Substitutions in a minibinder against phosphoribosyl-AMP cyclohydrolase

A helical glutamine lay at the centre of the site studied on this bacterial phosphoribosyl-AMP cyclohydrolase, between a hydrophobic patch of leucine and phenylalanine and a polar stretch of lysine, serine and threonine. A 76-residue minibinder faced the site with its second and third helices.

Target sequence: MNQNLLWFEKLKFNNQDLIPAIAQDYRDGTVLMMAWMNSESIQKTLSTGEAHYWSRSRSQLWHKGATSGHIQKVKELFYDCDGDTILLKVEQIGDIACHTGARSCFFNAVPIYPQS

Starting binder sequence: SLKEELKREYREAAAQAARALADPNVPIETIRSLMVRLFELHTRAYQLGEYRIFDALIALFTALLRKLKERKRRNQ

Computed backbone of the complex, before any changes:
């Protein structure tokens, strides 16, 4: 038995056959984006070494950065303790993960007021 | 050739997957073994530039995964 595929069985896809995925810069731990994956996008990510997601709005496979050249080269893949979230440690080519041109999609800050 | 060997193995594995998908009583270990085989084949298909076979193998793997999840729920 190929032990590398038993973990695939542990993944908990939702009722749309999707699992959330967080992309994190492998160099400094910056959280770049969150997107959705399905079985197809995970398999293509593993086979190509480049992050593939599932676009819910377009109902199609999404090869991240294929048009712009800002692909995400996958260095590591983790799933969480409950098997319902994926973490991708990636090299973000071009240091642009967001469609706005930003490095990270998480740039809109909400104030957190200090507590004493 | 490597492409001809891949195509032969694909036809065999696809037939085995189709039989497993159609069988409500297929053993869980048969499903697991087929998934491992399909994953190995689709990696080779990608390396050889056989992208139609690559996509077909991904679809079969996905169908078997869904069936495995259904069988595990039934056995709980």
């Amino acid at each position: 038995m190929n032990q590398n595929l038993l973990w695939f069985e542990k993944l908990k896809f939702n009722n749309q056959d999707l699992i959330p995925a967080i992309a994190q810069d492998y160099r400094d731990g910056t959280v770049l984006m969150m997107a959705w994956m399905n079985s197809e996008s995970i398999q293509k990510t593993l086979s190509t070494g480049e992050a593939h997601y599932w676009s819910r709005s377009r109902s199609q496979l999404w090869h991240k950065g294929a048009t712009s050249g800002h692909i995400q080269k996958v260095k590591e893949l983790f799933y969480d303790c409950d098997g319902d979230t994926i973490l991708l440690k990636v090299e973000q080519i071009g240091d642009i993960a967001c469609h706005t041109g930003a490095r990270s999609c998480f740039f809109n800050a909400v104030p957190i007021y200090p507590q004493s | 050739s490597l492409k001809e060997e891949l195509k032969r193995e694909y036809r065999e594995a696809a037939a085995q997957a189709a039989r497993a998908l159609a069988d409500p009583n297929v053993p869980i270990e048969t499903i697991r073994s087929l998934m491992v085989r399909l994953f190995e084949l689709h990696t080779r298909a990608y390396q050889l530039g056989e992208y139609r076979i690559f996509d077909a193998l991904i679809a079969l793997f996905t169908a078997l995964l869904r069936k495995l999840k259904e069988r595990k729920r039934r056995n709980q």

The structures and all effects on binding were computed by a predictive model, and none was measured. Each step made one substitution in the baseline, meaning the best design up to that point, and was compared against it.

1. Were the binder to take on V36I, the predicted result would be essentially unchanged binding. Val36, on helix 2, lay against target Asn2 and Leu5, whereas isoleucine touched only Leu5. Elsewhere, binder Lys69 gained a hydrogen bond to the backbone of target Glu9. The extra carbon brought no evident advantage, and the starting design remained the baseline.

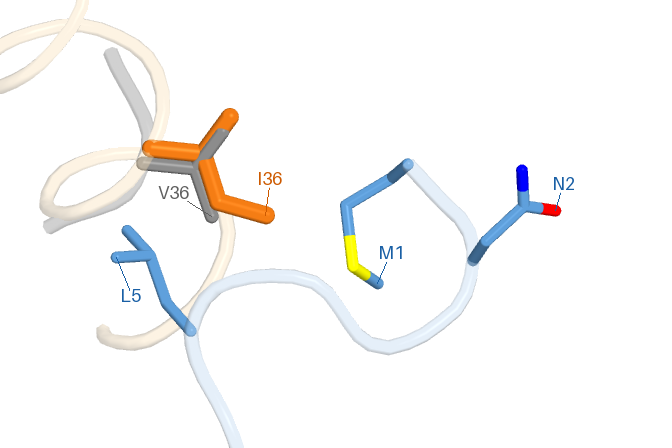
V36I, with the old side chain in gray, the new one in orange and target Met1, Asn2 and Leu5 in blue. Only one of the repeated predictions is pictured each time, with dashes for its possible hydrogen bonds; a bond that most other predictions lack is treated as absent in the text.

2. As for I58Y, the binder was predicted to end up binding far worse. Ile58, on helix 3, sat against target Glu40, Gln43 and Lys44 and made a backbone hydrogen bond to Gln43. The tyrosine variant could not be placed reliably and was dropped. With the backbone so near the target, there was probably no room for a ring.

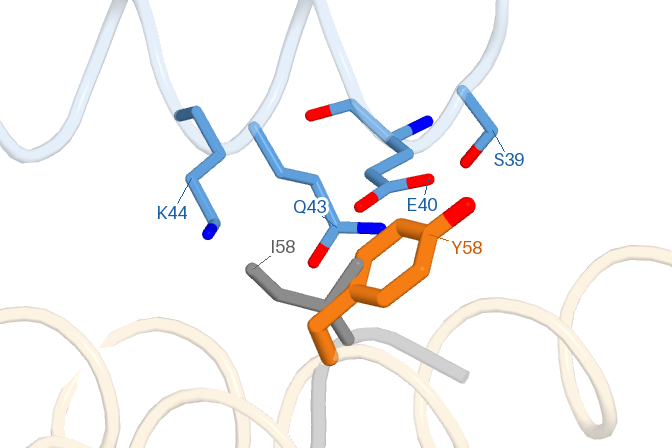
I58Y with target Ser39, Glu40, Gln43 and Lys44.

3. The binder bearing I58K was expected to engage the target far less tightly than the baseline. No dependable model of the complex emerged, and isoleucine stayed. Although lysine might have paired with target Glu40, it would also have brought a long, positively charged chain into close quarters beside target Lys44.

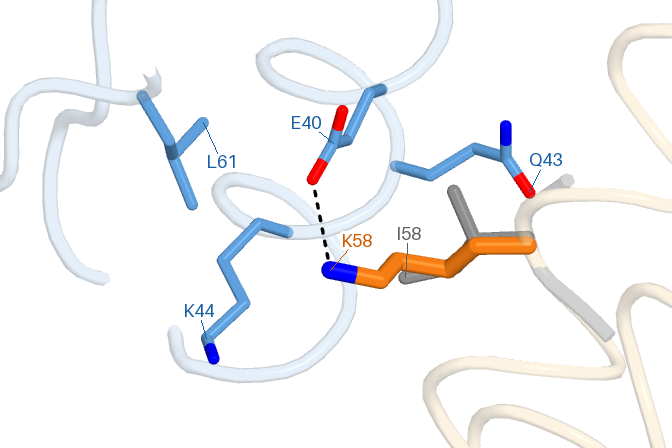
I58K with target Glu40, Gln43 and Lys44.

4. Computed scoring of S33L placed it about level with the baseline. Neither serine nor leucine at this helix 2 position made lasting contact with the target, so the added hydrophobic surface apparently had nothing to cover. Serine was retained.

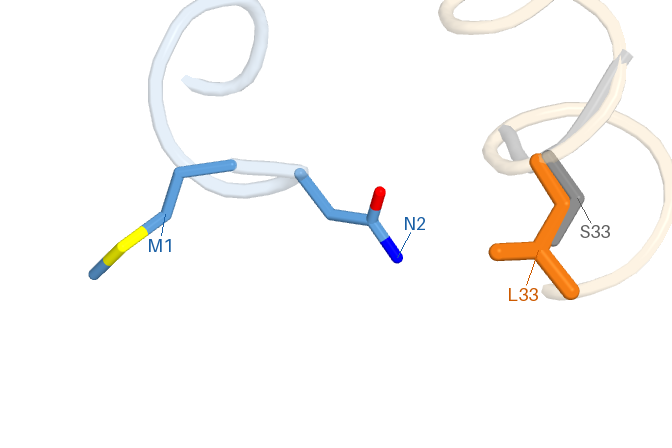
S33L with target Met1 and Asn2.

5. H42Y likely disfavored complex formation, according to the prediction. His42, on helix 2, rested against target Gln43 and hydrogen-bonded to it. With tyrosine, the binder's placement became uncertain, and the variant was set aside. The longer side chain may have held its polar group too far out to stand in for a histidine nitrogen.

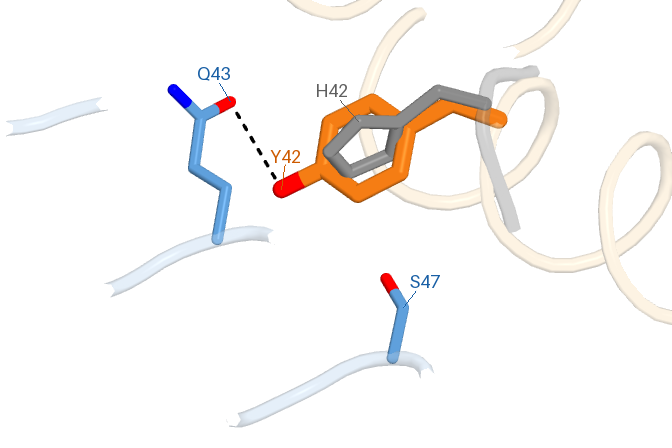
H42Y with target Gln43 and Ser47.

6. Were the binder to take on F61Y, the expected result would be a large loss of binding. Phe61, on helix 3, nestled among target Leu5, Phe8 and Gln43, while the variant had no well-defined bound arrangement. The added hydroxyl may have been crowded or stripped of water in this largely nonpolar spot. Phenylalanine stayed.

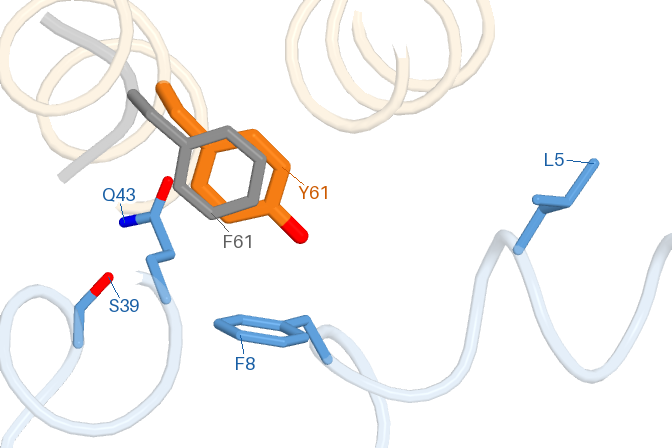
F61Y with target Leu5, Phe8, Ser39 and Gln43.

7. As for F39T, the modelled binder ended up binding worse. Phe39 reached from helix 2 to target Leu5 and Leu46. The threonine variant gave no trustworthy complex and was discarded. A short, partly polar side chain presumably could not span these leucines.

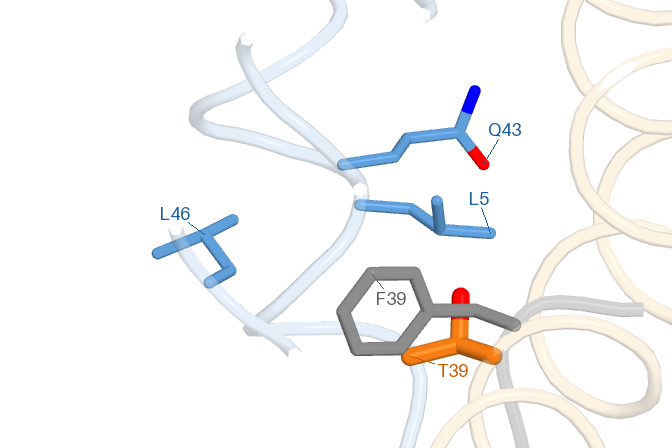
F39T with target Leu5, Gln43 and Leu46.

8. The binder bearing F61H was predicted to engage the target less tightly than the baseline. Its position was too uncertain to show whether contacts with target Leu5, Phe8 and Gln43 survived, and it was not kept. Together with step 6, this suggested a preference for a nonpolar ring, since a smaller and a larger polar ring both fell short.

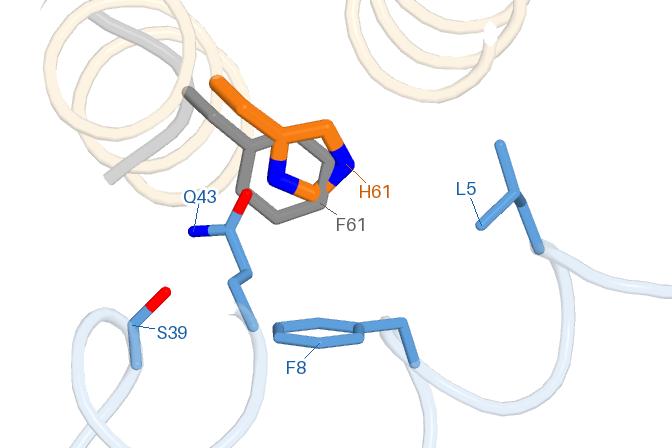
F61H with target Leu5, Phe8, Ser39 and Gln43.

9. Computed scoring of K72M put it roughly level with the baseline, which was retained. Lys72, late in helix 3, formed a salt bridge with target Glu9, a residue that methionine only grazed. Binder Lys69 meanwhile settled against Glu9 and hydrogen-bonded to its backbone. Either the bridge contributed little or these new contacts made up for it.

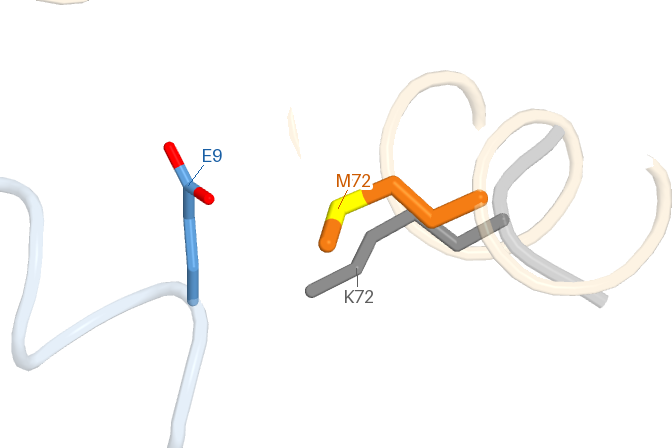
K72M with target Glu9.

10. H42M was predicted to disfavor complex formation. No reliable structure was obtained, and histidine stayed. Methionine offers a flexible nonpolar surface but little capacity to hydrogen-bond with target Gln43. Given that tyrosine also fared worse, the position seemed to suit a compact polar ring.

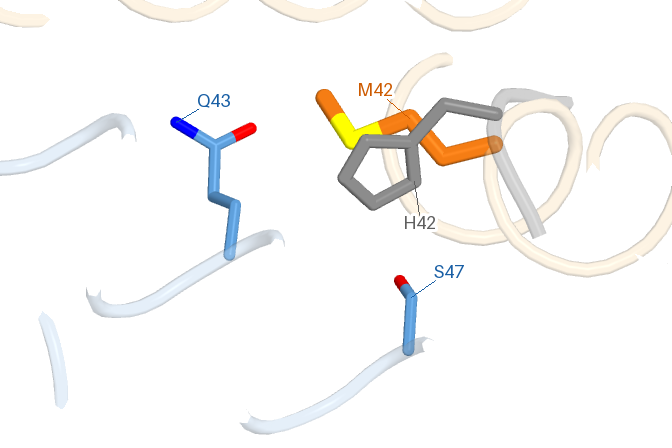
H42M with target Gln43 and Ser47.

11. Were the binder to take on Y46S, the predicted result would be weaker binding. Tyr46, on helix 2, covered target Thr48, whereas serine merely brushed target Ser47. Binder Val36 also lost contact with target Asn2, and binder Lys69 gained a hydrogen bond to the backbone of target Glu9. Losing the ring's broad surface was the probable cost, and tyrosine was kept.

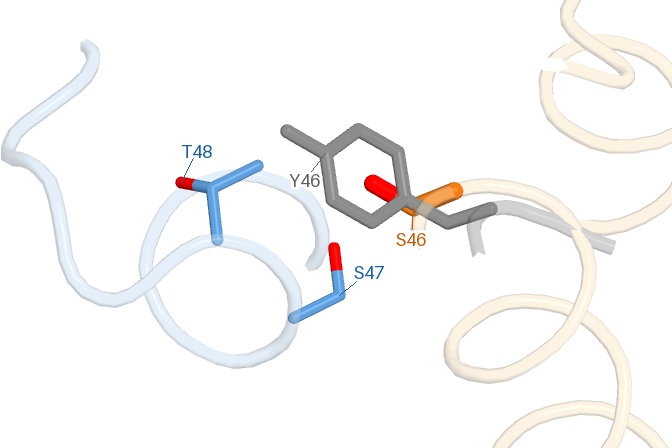
Y46S with target Ser47 and Thr48.

12. As for T62Y, the binder was expected to end up binding worse. Thr62, on helix 3, lay against target Ser39 and hydrogen-bonded to both Ser39 and Gln43. The variant could not be positioned with confidence and was dropped. Tyrosine also has a hydroxyl, but probably carried it too far from the backbone to serve the same partners.

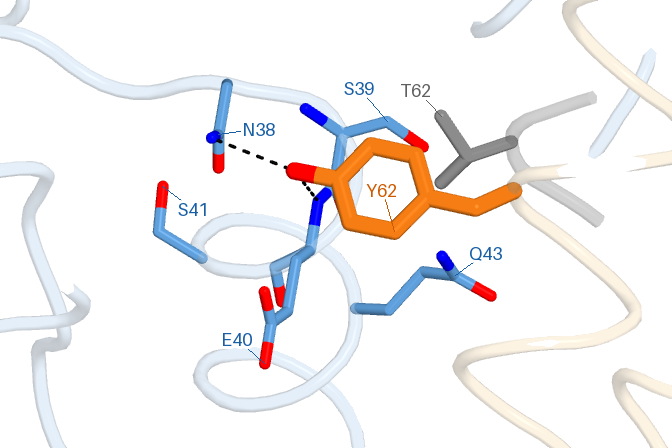
T62Y with target Ser39, Glu40 and Gln43.

13. The binder bearing I58A was predicted to engage the target far more tightly than the baseline. Alanine gave up isoleucine's packing against target Glu40, Gln43 and Lys44 but kept the backbone hydrogen bond to Gln43. Binder Phe39 now reached target Gln43, binder His42 met target Lys44, and binder Thr43 hydrogen-bonded to target Ser47. The hydrogen bond from His42 to Gln43 was lost, as were the contacts of binder Val36 with target Asn2 and binder Phe54 with Ser47. Read alongside steps 2 and 3, this suggested that bulk at position 58 kept the helices from seating well. The variant became the baseline.

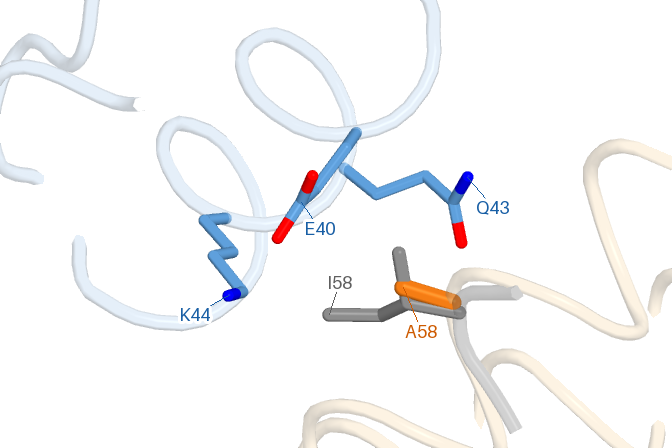
I58A with target Glu40, Gln43 and Lys44.

14. Computed scoring of V36E placed it about level with the new baseline. Binder Val36 leaned on target Leu5, which glutamate scarcely reached. Tolerance of both a charge and a looser contact pointed to an exposed position at the rim. Valine was retained.

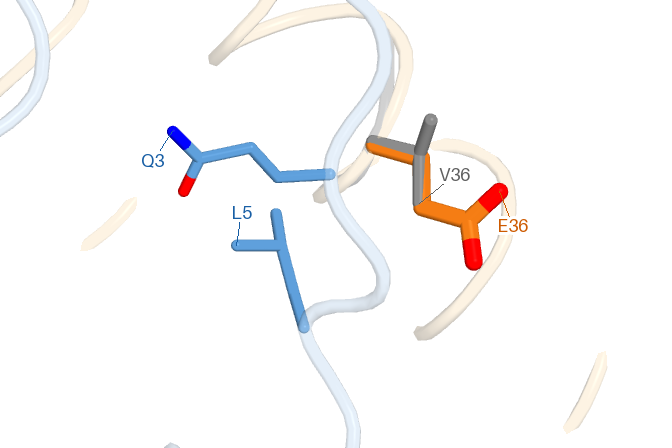
V36E with target Gln3 and Leu5.

15. F54W was predicted to favor complex formation by a large margin. Phe54, on helix 3, touched only target Lys44. Tryptophan kept that contact, extended to target Thr48 and hydrogen-bonded to target Ser47, which lost its bond to binder Thr43. The indole probably suited this polar stretch because it combines a wider face with an NH donor. F54W joined I58A in the baseline.

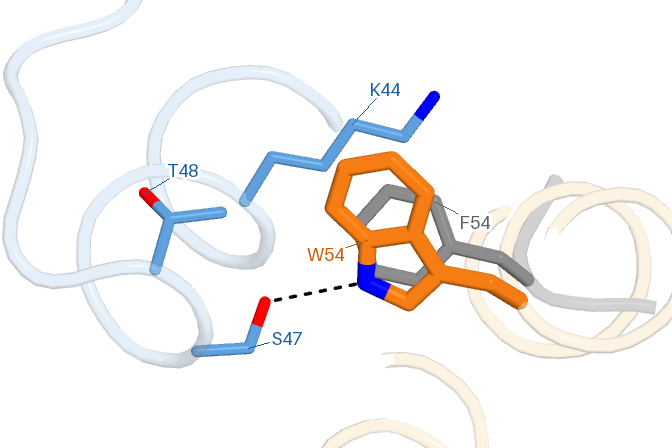
F54W with target Lys44, Ser47 and Thr48.

16. Were the binder to take on R32Y, the modelled result would be weaker binding. Arg32, on helix 2, ran along target Leu6 and Glu9 and formed a salt bridge with the latter. Tyrosine kept only the Leu6 contact, although binder Lys72 now packed against Glu9. Loss of the charge pair was the likeliest cause, and arginine stayed.

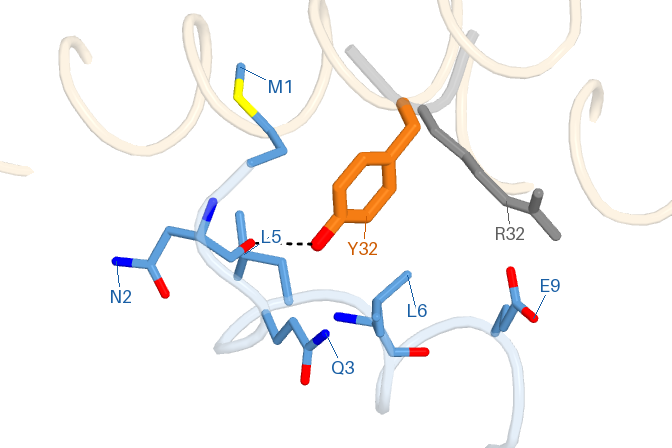
R32Y with target Leu5, Leu6 and Glu9.

17. As for T43V, the binder was predicted to end up binding better. Its Thr43, on helix 2, only skimmed target Ser47, whereas valine sat against it. Binder His42 gained a hydrogen bond to the backbone of target Gln43 and lost contact with target Lys44. Because the threonine had lost its hydrogen bond in step 15, a methyl group plausibly fitted better than its hydroxyl. T43V was carried forward.

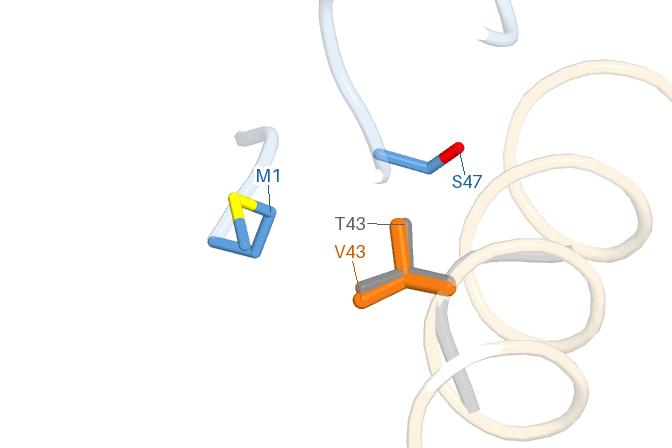
T43V with target Met1 and Ser47.

18. The binder bearing F39A was expected to engage the target far less tightly than the baseline. Its Phe39 had spanned target Leu5, Gln43 and Leu46, and alanine held none of them. Binder His42 also lost its bond to the Gln43 backbone, and binder Lys69 its contact with target Phe13. As in step 7, a small residue seemed unable to cover the hydrophobic patch, and phenylalanine was kept.

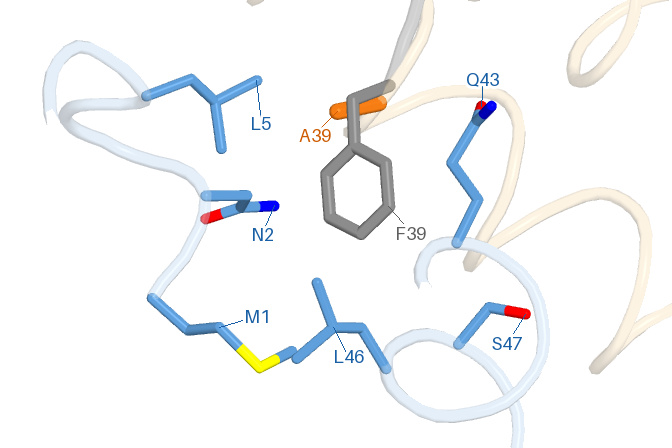
F39A with target Leu5, Gln43 and Leu46.

19. Computed scoring of V36H left it about level with the baseline. Histidine preserved valine's contact with target Leu5, reached target Asn2 and hydrogen-bonded to the backbone of target Gln3. The contacts did not explain why these additions brought no gain, and valine stayed.

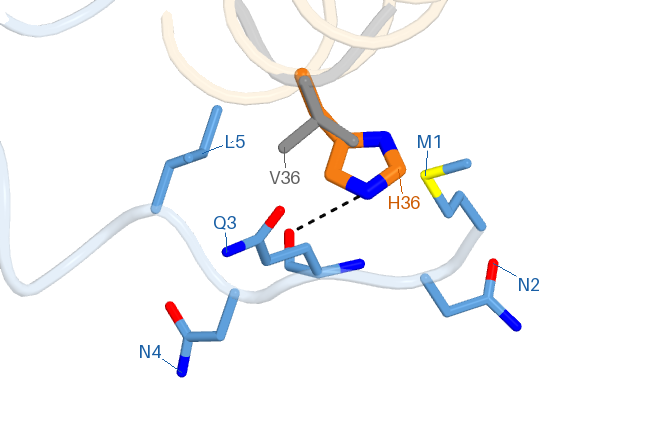
V36H with target Asn2, Gln3 and Leu5.

The best design overall combined I58A, F54W and T43V. It was predicted to bind far better than the starting design, and its interface was modelled with confidence.

Final binder sequence: SLKEELKREYREAAAQAARALADPNVPIETIRSLMVRLFELHVRAYQLGEYRIWDALAALFTALLRKLKERKRRNQ

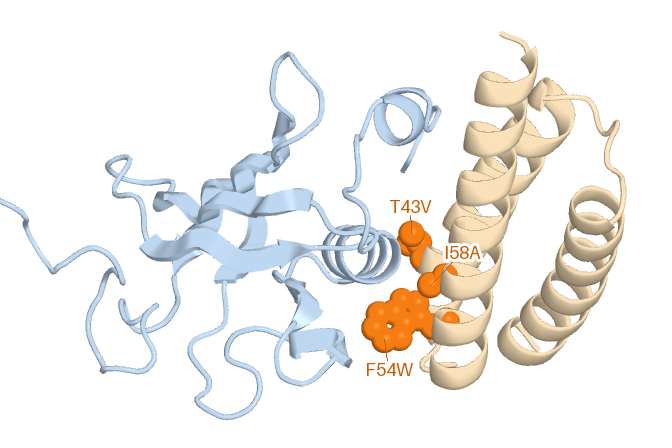
The final complex, with the target in pale blue, the binder in pale orange and the side chains that differ from the start as orange spheres.

The predictions favored a binder with phenylalanines at 39 and 61, covering the patch formed by target Leu5, Phe8 and Leu46. Around target Gln43 they favored compact hydrogen-bonding residues, binder His42 and Thr62, and a small residue, alanine, at 58. The target's Lys44, Ser47 and Thr48 were best met by binder Trp54, Val43 and Tyr46, which supplied packing surface and, through the indole, a hydrogen bond. At target Glu9, replacing binder Arg32 carried a cost, whereas replacing binder Lys72 did not.

The changes to avoid, by the same predictions, were bulk at binder positions 58 and 62, polar rings at 61, small residues at 39 and 46, and tyrosine or methionine at 42. Binder positions 33 and 36 tolerated every substitution tried, but none improved predicted binding.